# Designing a minibinder for aspartate 1-decarboxylase

The target is bacterial aspartate 1-decarboxylase.

Target sequence: MKRMILKSLIHGAVVKEANIDYVGSITIDEELMEKSGLSENETVFVVDRSNGNRIYTYVIKGDRGSGMIAMNGAAAHRVKEGDVIDIMAFVLSEGQINPLAIEVNDSNGFLRNIDSDRL

Starting binder: DEIRRVIEEKFPFLSEEDKRLLAELYHELLRNGIVTEPKAFEMMVKQILNQGGDVQHVKSKVEMLVSM

Modelled complex:
Amino acid sequence: MKRMILKSLIHGAVVKEANIDYVGSITIDEELMEKSGLSENETVFVVDRSNGNRIYTYVIKGDRGSGMIAMNGAAAHRVKEGDVIDIMAFVLSEGQINPLAIEVNDSNGFLRNIDSDRL
Amino acid sequence: DEIRRVIEEKFPFLSEEDKRLLAELYHELLRNGIVTEPKAFEMMVKQILNQGGDVQHVKSKVEMLVSM
């Protein structure tokens, strides 16, 4: 039986920009995309630790090493600049997988991989 | 209904039953504040179908998202 399984996690990212004048999406630093296994246009679930909001959107590539995390479009009404968020991607899979889960610092710099048994 | 127009345009090959279910699922996500516009839902459906899933898998994903 195929199930939606956690594939990617970026834990503790800080929203750097929120721009309502754009198509609904999330911009993510390309380095963080690579470390967490995210691709451009991949769909992600965003949980906002600051206000409890949860949104589903898709990824746009941001400049490598910039620390950019931007909420674009109407999503910017729900997830604001300065908020701390978790970004998750799921995949349809018949088996268990080891997610690529990472932790980031206050500047969205890569800190460490998160072991799957701590999730 | 904007989502019905998007579904007809982007997924014309689906049955009428599946199209109705997709519209209901979108409105559930909208009610829960999980999506803010049809594009995010369109991308979700496309991703699941491209992975060999079907509309029942979309339903299961929506149920998971709402419960988290």

All structures and binding outcomes here are computed predictions, and none has been checked by experiment.

## Around the target's Lys2 and Leu92

Q: What does Gly53Ala/His57Asn do to the starting binder?

A: Predicted binding is greatly improved. Binder residue 53, in a loop, only grazes the target's Leu92 as either glycine or alanine. His57, in helix 4, packs against Leu92, while Asn57 has no stable contact, and the binder's Gln51 also stops packing there. Elsewhere, the binder's Ala40, Met43 and Ile48 gain packing on the target's Tyr56, Thr43 and Met4, respectively. The gain may therefore come from a better seating of helix 3, though neither substitution can be credited alone. This variant becomes the parent, the best design so far, on which variants are built until one outdoes it.

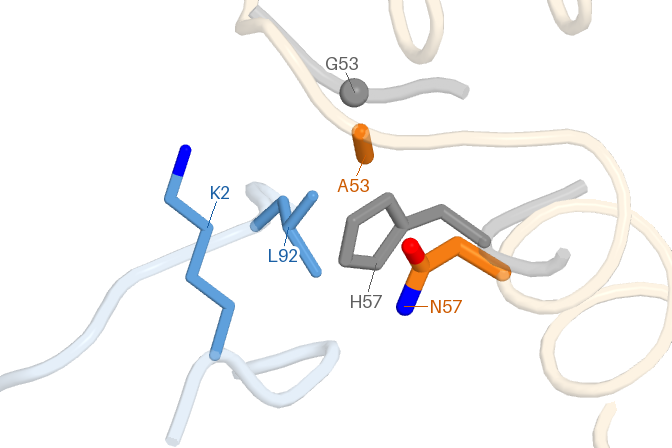
Gly53Ala and His57Asn near the target's Lys2 and Leu92, with old side chains in gray, new ones in orange and target residues in blue. These views use one predicted model apiece and draw its polar contacts as dashes; only those that persist from model to model count as bonds in the text.

Q: How does Gln51Met/Leu65Tyr compare with the parent?

A: It is predicted to bind much worse. Met51, in helix 3, trades glutamine's hydrogen bonds with the target's Lys2 and Leu92 for packing on Val91 and Leu92. In helix 4, Leu65 lies against the target's Phe45 and Tyr56, but Tyr65 contacts Met4 and Phe90 instead. The packing just gained by the binder's Ala40, Met43 and Ile48 disappears, suggesting that helix 3 has shifted. The parent is kept.

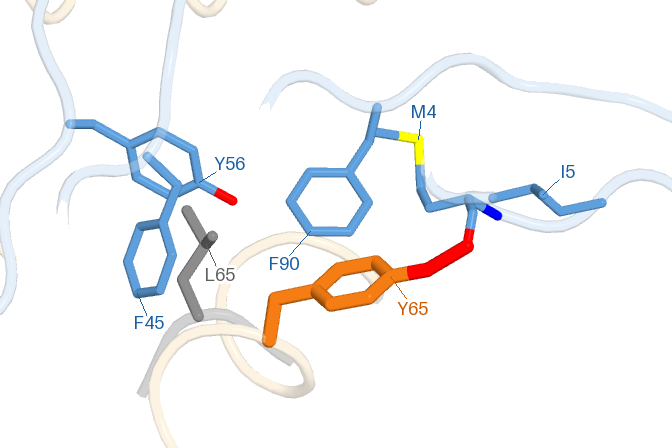
Leu65Tyr with the target's Met4, Phe45, Tyr56 and Phe90.

## The face bearing the target's Phe45, Tyr56 and Phe90

Q: What follows from Gln47Arg/Lys61Arg?

A: Predicted affinity decreases sharply, and the binder cannot be placed reliably on the target. In the parent, Gln47 of helix 3 just brushes the target's Thr43 and Phe90. Lys61 of helix 4 packs on the target's Met4 and Tyr56 and hydrogen-bonds to Tyr56. Arginine's broad, charged tip may fit poorly at either site.

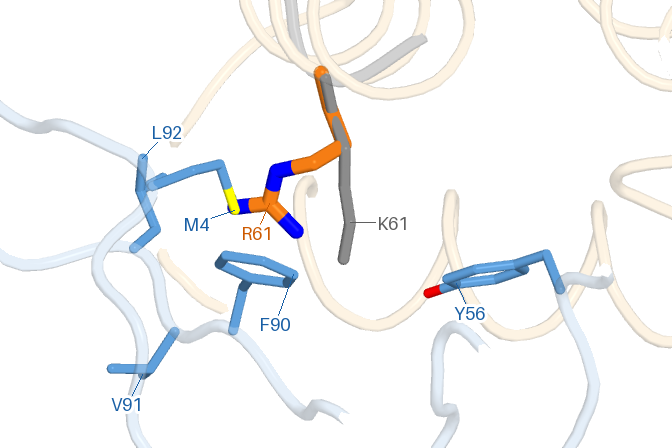
Lys61Arg, overlaid on the parent's pose, with the target's Met4, Tyr56 and Phe90.

Q: What is the effect of Ala40Tyr/Leu65Tyr?

A: The result is a large predicted loss, with no dependable binding pose. The binder's Ala40, in helix 3, sits against the target's Tyr56 and Thr57, and Leu65 against Phe45 and Tyr56. Both positions thus meet the same target ring, and there may be too little room for bulkier side chains around it.

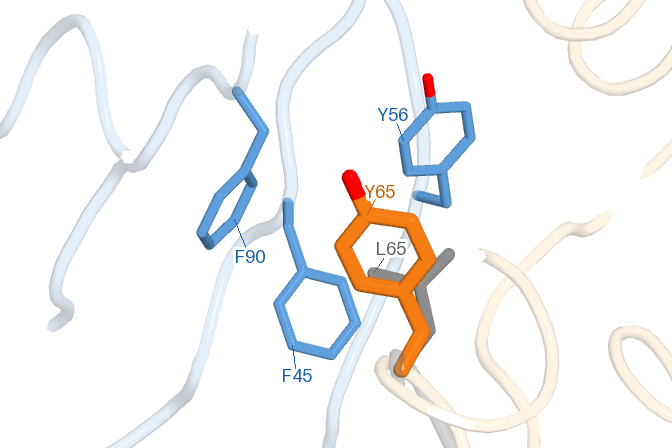
Leu65Tyr, overlaid on the parent's pose, with the target's Phe45, Tyr56 and Phe90.

Q: How does Ile34Tyr/Met64Lys fare?

A: Predicted binding is greatly reduced, and the binder's placement is uncertain. Its loop residue Ile34 normally packs on the target's Arg54 and Tyr56 and forms a backbone-to-backbone hydrogen bond with Tyr56. Met64, in helix 4, covers the target's Met4 and Phe90. A ring at 34 could disturb the backbone pairing, while lysine at 64 would bring a charge to a nonpolar patch.

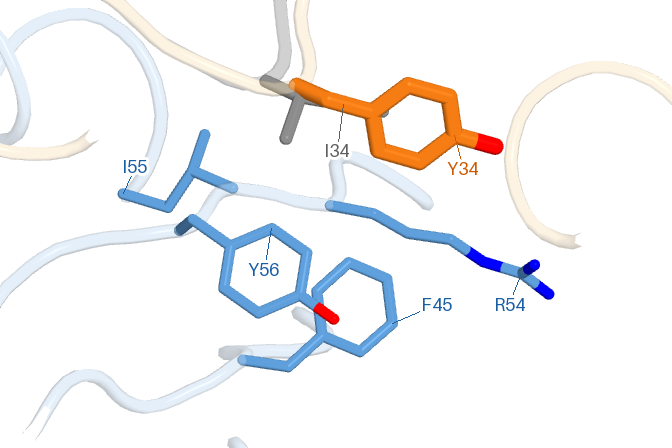
Ile34Tyr with the target's Phe45, Arg54, Ile55 and Tyr56.

Q: What happens with Met43Ser/Lys61Arg?

A: This variant is predicted to bind far worse. The binder's Met43, in helix 3, reaches the target's Asn41, Thr43 and Tyr58, whereas the short serine only skims Thr43. Arg61 keeps the Met4 packing and the Tyr56 hydrogen bond but no longer packs on Tyr56. The binder's Ile48 also leaves the target's Met4, and Gln51 loses its bond to Leu92. Reduced packing across both helices is a plausible cause.

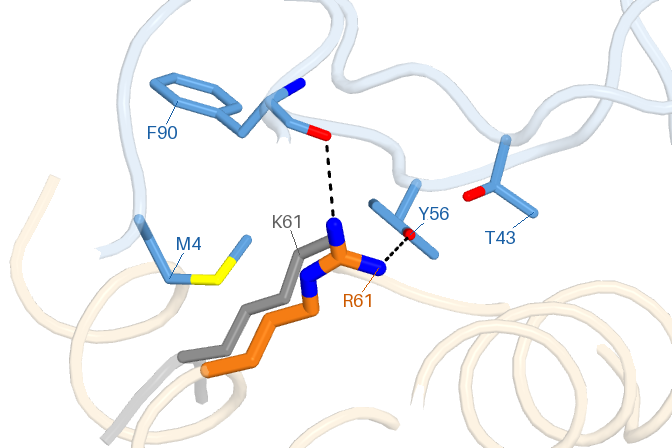
Lys61Arg with the target's Met4, Thr43, Tyr56 and Phe90.

Q: What does Met64Leu/Met68Ile do?

A: Predicted affinity decreases steeply, and no trustworthy pose emerges. In the parent, Met64 packs on the target's Met4 and Phe90, and the C-terminal Met68 on Phe45, Met88 and Phe90. The replacements are still hydrophobic, but they are shorter and branched, so they may be unable to follow this surface as flexible methionine does.

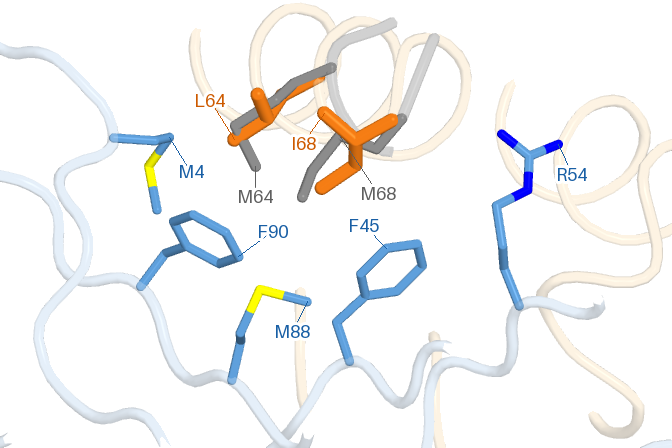
Met64Leu and Met68Ile with the target's Met4, Phe45, Met88 and Phe90.

## The binder's helix 3 and C-terminal end

Q: What is the outcome of Gln47Glu/Gln51Glu?

A: Predicted binding is improved. Where the parent's Gln47 makes only glancing contact, Glu47 packs on the target's Thr43 and hydrogen-bonds to both its side chain and its backbone, as Gln47 did in the starting binder. A carboxylate is a good acceptor for hydroxyl and backbone NH groups. Glu51 keeps the backbone hydrogen bond to the target's Lys2 but loses the bond to Leu92. The binder's Gly33 also loses its bond to the target's Arg78, and Met43 its packing on Thr43. The restored grip on Thr43 may outweigh these losses, although Glu47 is not tested alone. Both substitutions are carried into the new parent.

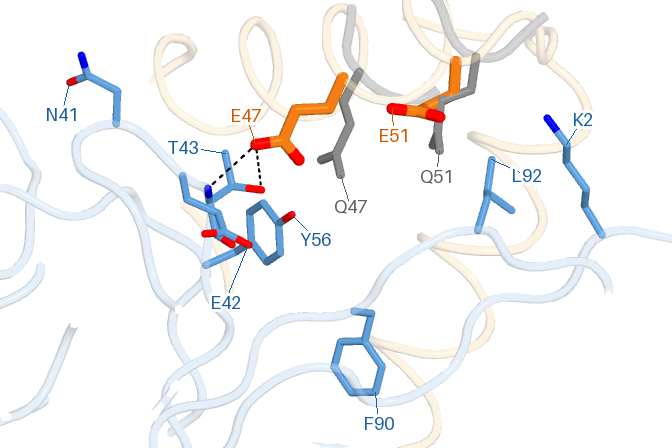
Gln47Glu and Gln51Glu with the target's Lys2, Thr43, Phe90 and Leu92.

Q: How does Leu30Lys/Met68Ile compare with this parent?

A: Predicted binding is reduced. Binder position 30, in helix 2, has no stable target contact with either side chain. Ile68 still touches the target's Phe45 but gives up methionine's packing on Met88 and Phe90. That shorter reach is the visible cost, though Lys30 could also affect the binder's own fold.

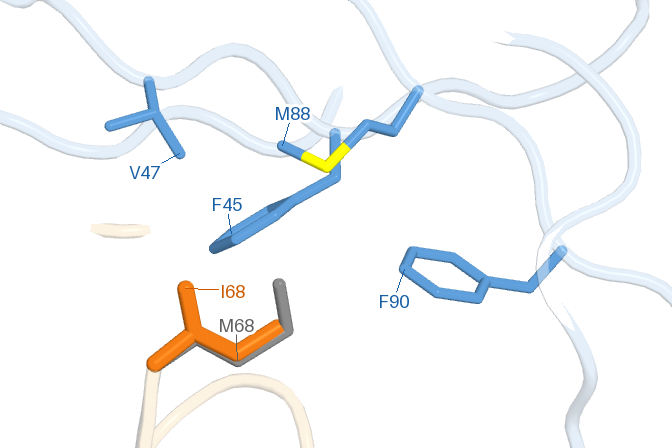
Met68Ile with the target's Phe45, Val47, Met88 and Phe90.

Q: What comes of Met43Tyr/Lys61Asp?

A: A large loss is predicted. Tyr43 packs on the target's Asn41 and Tyr58, as methionine does. Asp61 stays on the target's Met4 and forms a salt bridge with Arg3, but loses all contact with Tyr56. Despite some new contacts elsewhere, the binder's Ala40, Ile48 and Met64 lose their packing on the target's Tyr56, Met4 and Phe90, respectively. The salt bridge apparently cannot make up for a less well covered hydrophobic face.

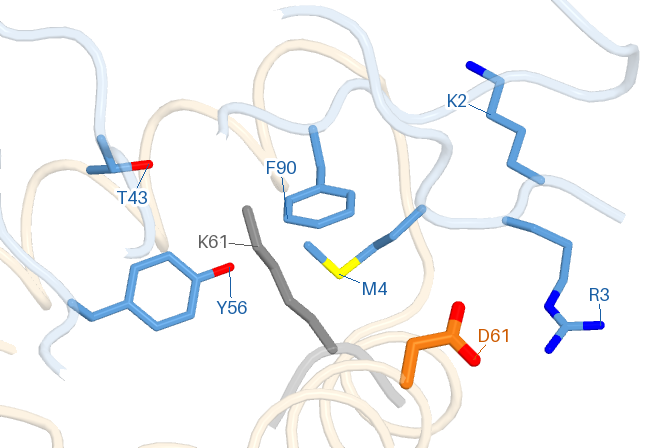
Lys61Asp with the target's Arg3, Met4, Tyr56 and Phe90.

Q: What does Glu51Asp/Ala53Met change?

A: The variant is predicted to bind worse. Asp51 has no lasting contact, so the backbone hydrogen bond to the target's Lys2 is gone. Met53 packs on the target's Lys2 and Leu92, where alanine hardly reaches, but the binder's Ile48 comes off Met4. The added bulk may displace the end of helix 3, or aspartate, a poorer helix former than glutamate, may loosen it.

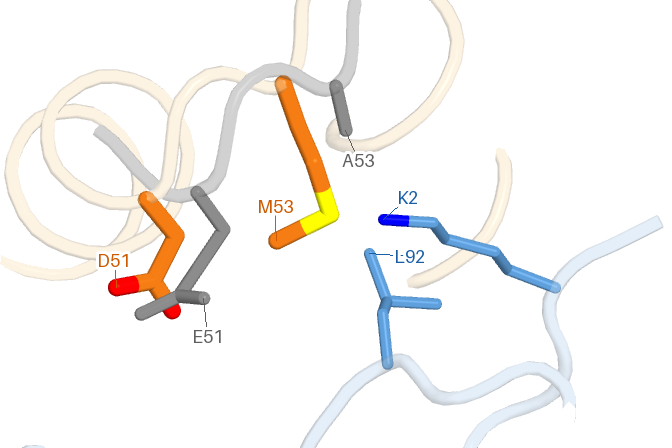
Glu51Asp and Ala53Met with the target's Lys2 and Leu92.

## Helix 3 and the loop before it

Q: What is the effect of Ile34Gln/Glu47Ser?

A: Predicted affinity decreases greatly, and the complex has no reliable pose. Glutamine puts a polar amide where the binder's Ile34 packs on the target's Arg54 and Tyr56. Serine is probably too short to reproduce Glu47's hydrogen bonds to the target's Thr43. Either change could be responsible.

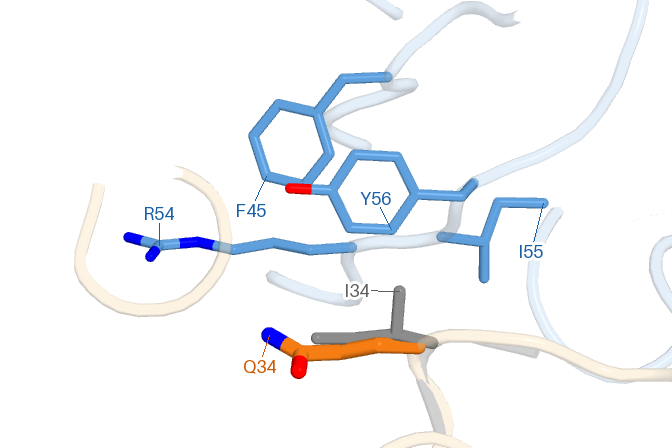
Ile34Gln with the target's Phe45, Arg54, Ile55 and Tyr56.

Q: How does Met43His/Met44Lys fare?

A: It is predicted to bind much worse, and its position on the target is unresolved. These neighbors in helix 3 normally supply nonpolar packing, Met43 on the target's Asn41 and Tyr58 and Met44 on Tyr56. Both replacements are more polar, and burying lysine's charge beside Tyr56 would likely be costly.

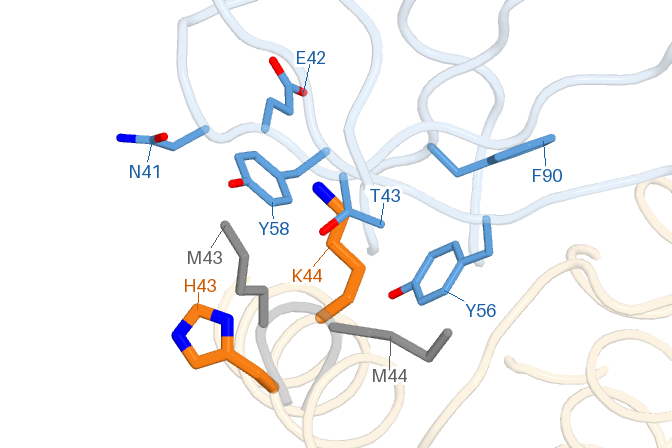
Met43His and Met44Lys with the target's Asn41, Thr43, Tyr56 and Tyr58.

Q: What follows from Ile48Leu/Met64Ile?

A: Predicted affinity decreases. The binder's Ile48, in helix 3, packs on the target's Met4, but Leu48 finds no stable contact. Ile64 keeps methionine's contact with Met4 and loses Phe90. Shape and reach seem to matter here, since all these side chains are hydrophobic.

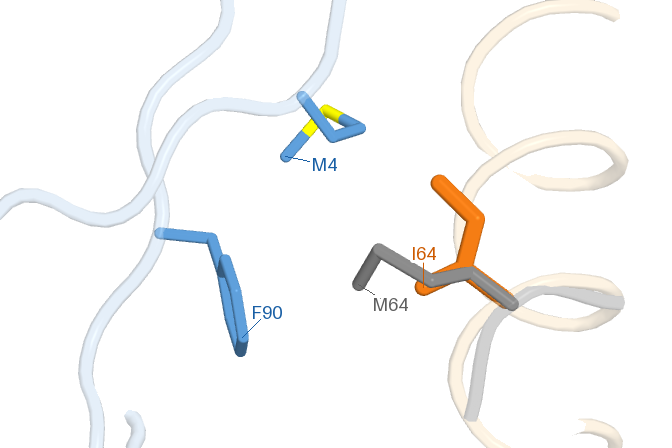
Met64Ile with the target's Met4 and Phe90.

Q: What happens with Glu37Arg/Ile48Val?

A: The outcome is a predicted loss. The binder's loop residue Glu37 hydrogen-bonds to the backbone of the target's Gly24, and arginine, which cannot stand in as an acceptor, makes no lasting contact. The smaller Val48 leaves the target's Met4 and only grazes Leu92. The binder's Lys39 also stops packing on the target's Tyr58. Any of these losses could contribute.

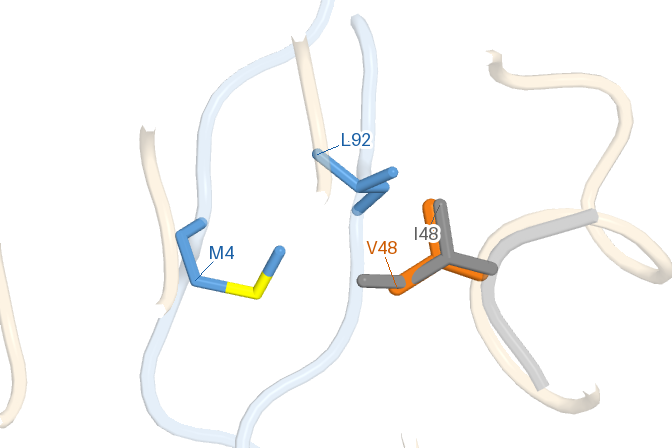
Ile48Val with the target's Met4 and Leu92.

## Helix 4 and its neighbors

Q: What does Lys61Phe/Met64Phe do?

A: Predicted binding is essentially unchanged. Phe61 loses lysine's hydrogen bond to the target's Tyr56 but still packs on Met4 and Tyr56, and adds Phe90. Phe64 keeps Phe90 and loses Met4. The binder's Glu51 gains packing on the target's Leu92, while Met68 comes off Phe90. Together, the rings appear to cover the patch about as well as the original pair, so the hydrogen bond looks dispensable in this setting. The parent is kept.

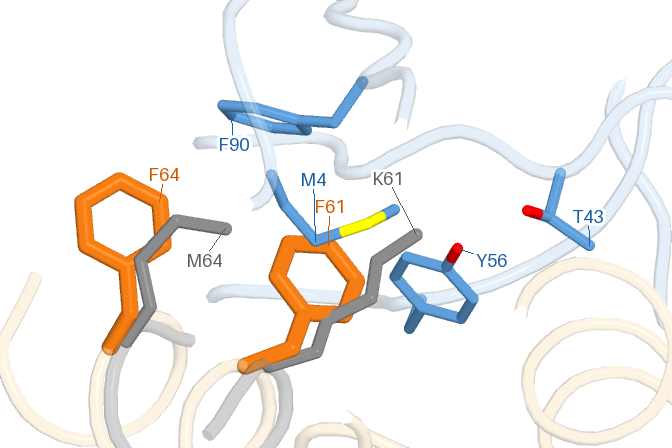
Lys61Phe and Met64Phe with the target's Met4, Tyr56 and Phe90.

Q: How does Ile34Trp/Leu65Tyr compare with the parent?

A: Predicted binding is sharply reduced. Trp34 retains the backbone pairing with the target's Tyr56 and the packing on Arg54, but its side chain moves from Tyr56 to Phe45. Tyr65 keeps Phe45 and Tyr56 and adds Phe90. Although the binder's Gly33 regains its bond to the target's Arg78, Ile48 stops packing on Met4, Lys61 stops packing on Tyr56, and Val66 loses its backbone bond to Arg54. The larger rings may pry neighboring residues away from the target.

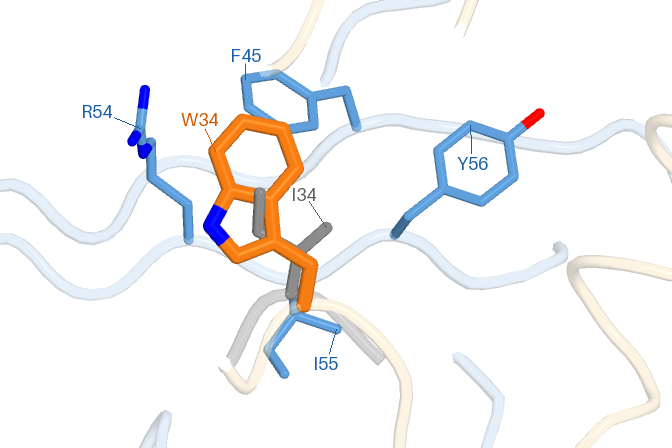
Ile34Trp with the target's Phe45, Arg54, Ile55 and Tyr56.

## What this target wants from a binder

The best design carries Gln47Glu/Gln51Glu/Gly53Ala/His57Asn. It has a confidently modelled interface and is predicted to bind far better than the starting binder.

Final binder: DEIRRVIEEKFPFLSEEDKRLLAELYHELLRNGIVTEPKAFEMMVKEILNEGADVQNVKSKVEMLVSM

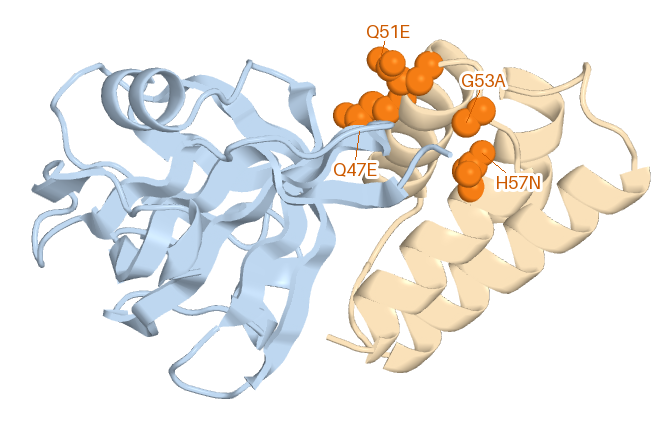
The final complex, with the target in pale blue, the binder in pale orange and side chains that differ from the start as orange spheres.

The predictions favor close, largely nonpolar packing on the target's Met4, Phe45, Tyr56 and Phe90. Around the target's Tyr56, the binder does best with Ile34, a small Ala40, Met44 and Leu65. Ile48 suits the target's Met4, and flexible methionines at binder positions 43 and 68 reach Tyr58 and the Phe45, Met88 and Phe90 patch, respectively. Positions 61 and 64 need enough nonpolar surface to cover the target's Met4, Tyr56 and Phe90, which either lysine with methionine or a pair of phenylalanines provides.

Around this core, the predictions favor glutamates at binder positions 37 and 47, hydrogen-bonding to the target's Gly24 and Thr43. They also favor keeping the backbone bonds from the binder's Ile34, Glu51 and Val66 to the target's Tyr56, Lys2 and Arg54, respectively. Ala53 and Asn57 belong to the best design despite making little or no contact.

The changes to avoid are large rings at binder positions 34, 40 and 65, polar replacements at 34, 43 and 44, arginine or aspartate at 61, and lysine at 64. Branched replacements at 64 and 68, leucine or valine at 48, and arginine or serine at 47 also appear only in variants predicted to bind worse. Because every variant pairs two substitutions, these preferences are inferences, firmest where a pattern recurs with different partners, as it does for Leu65Tyr.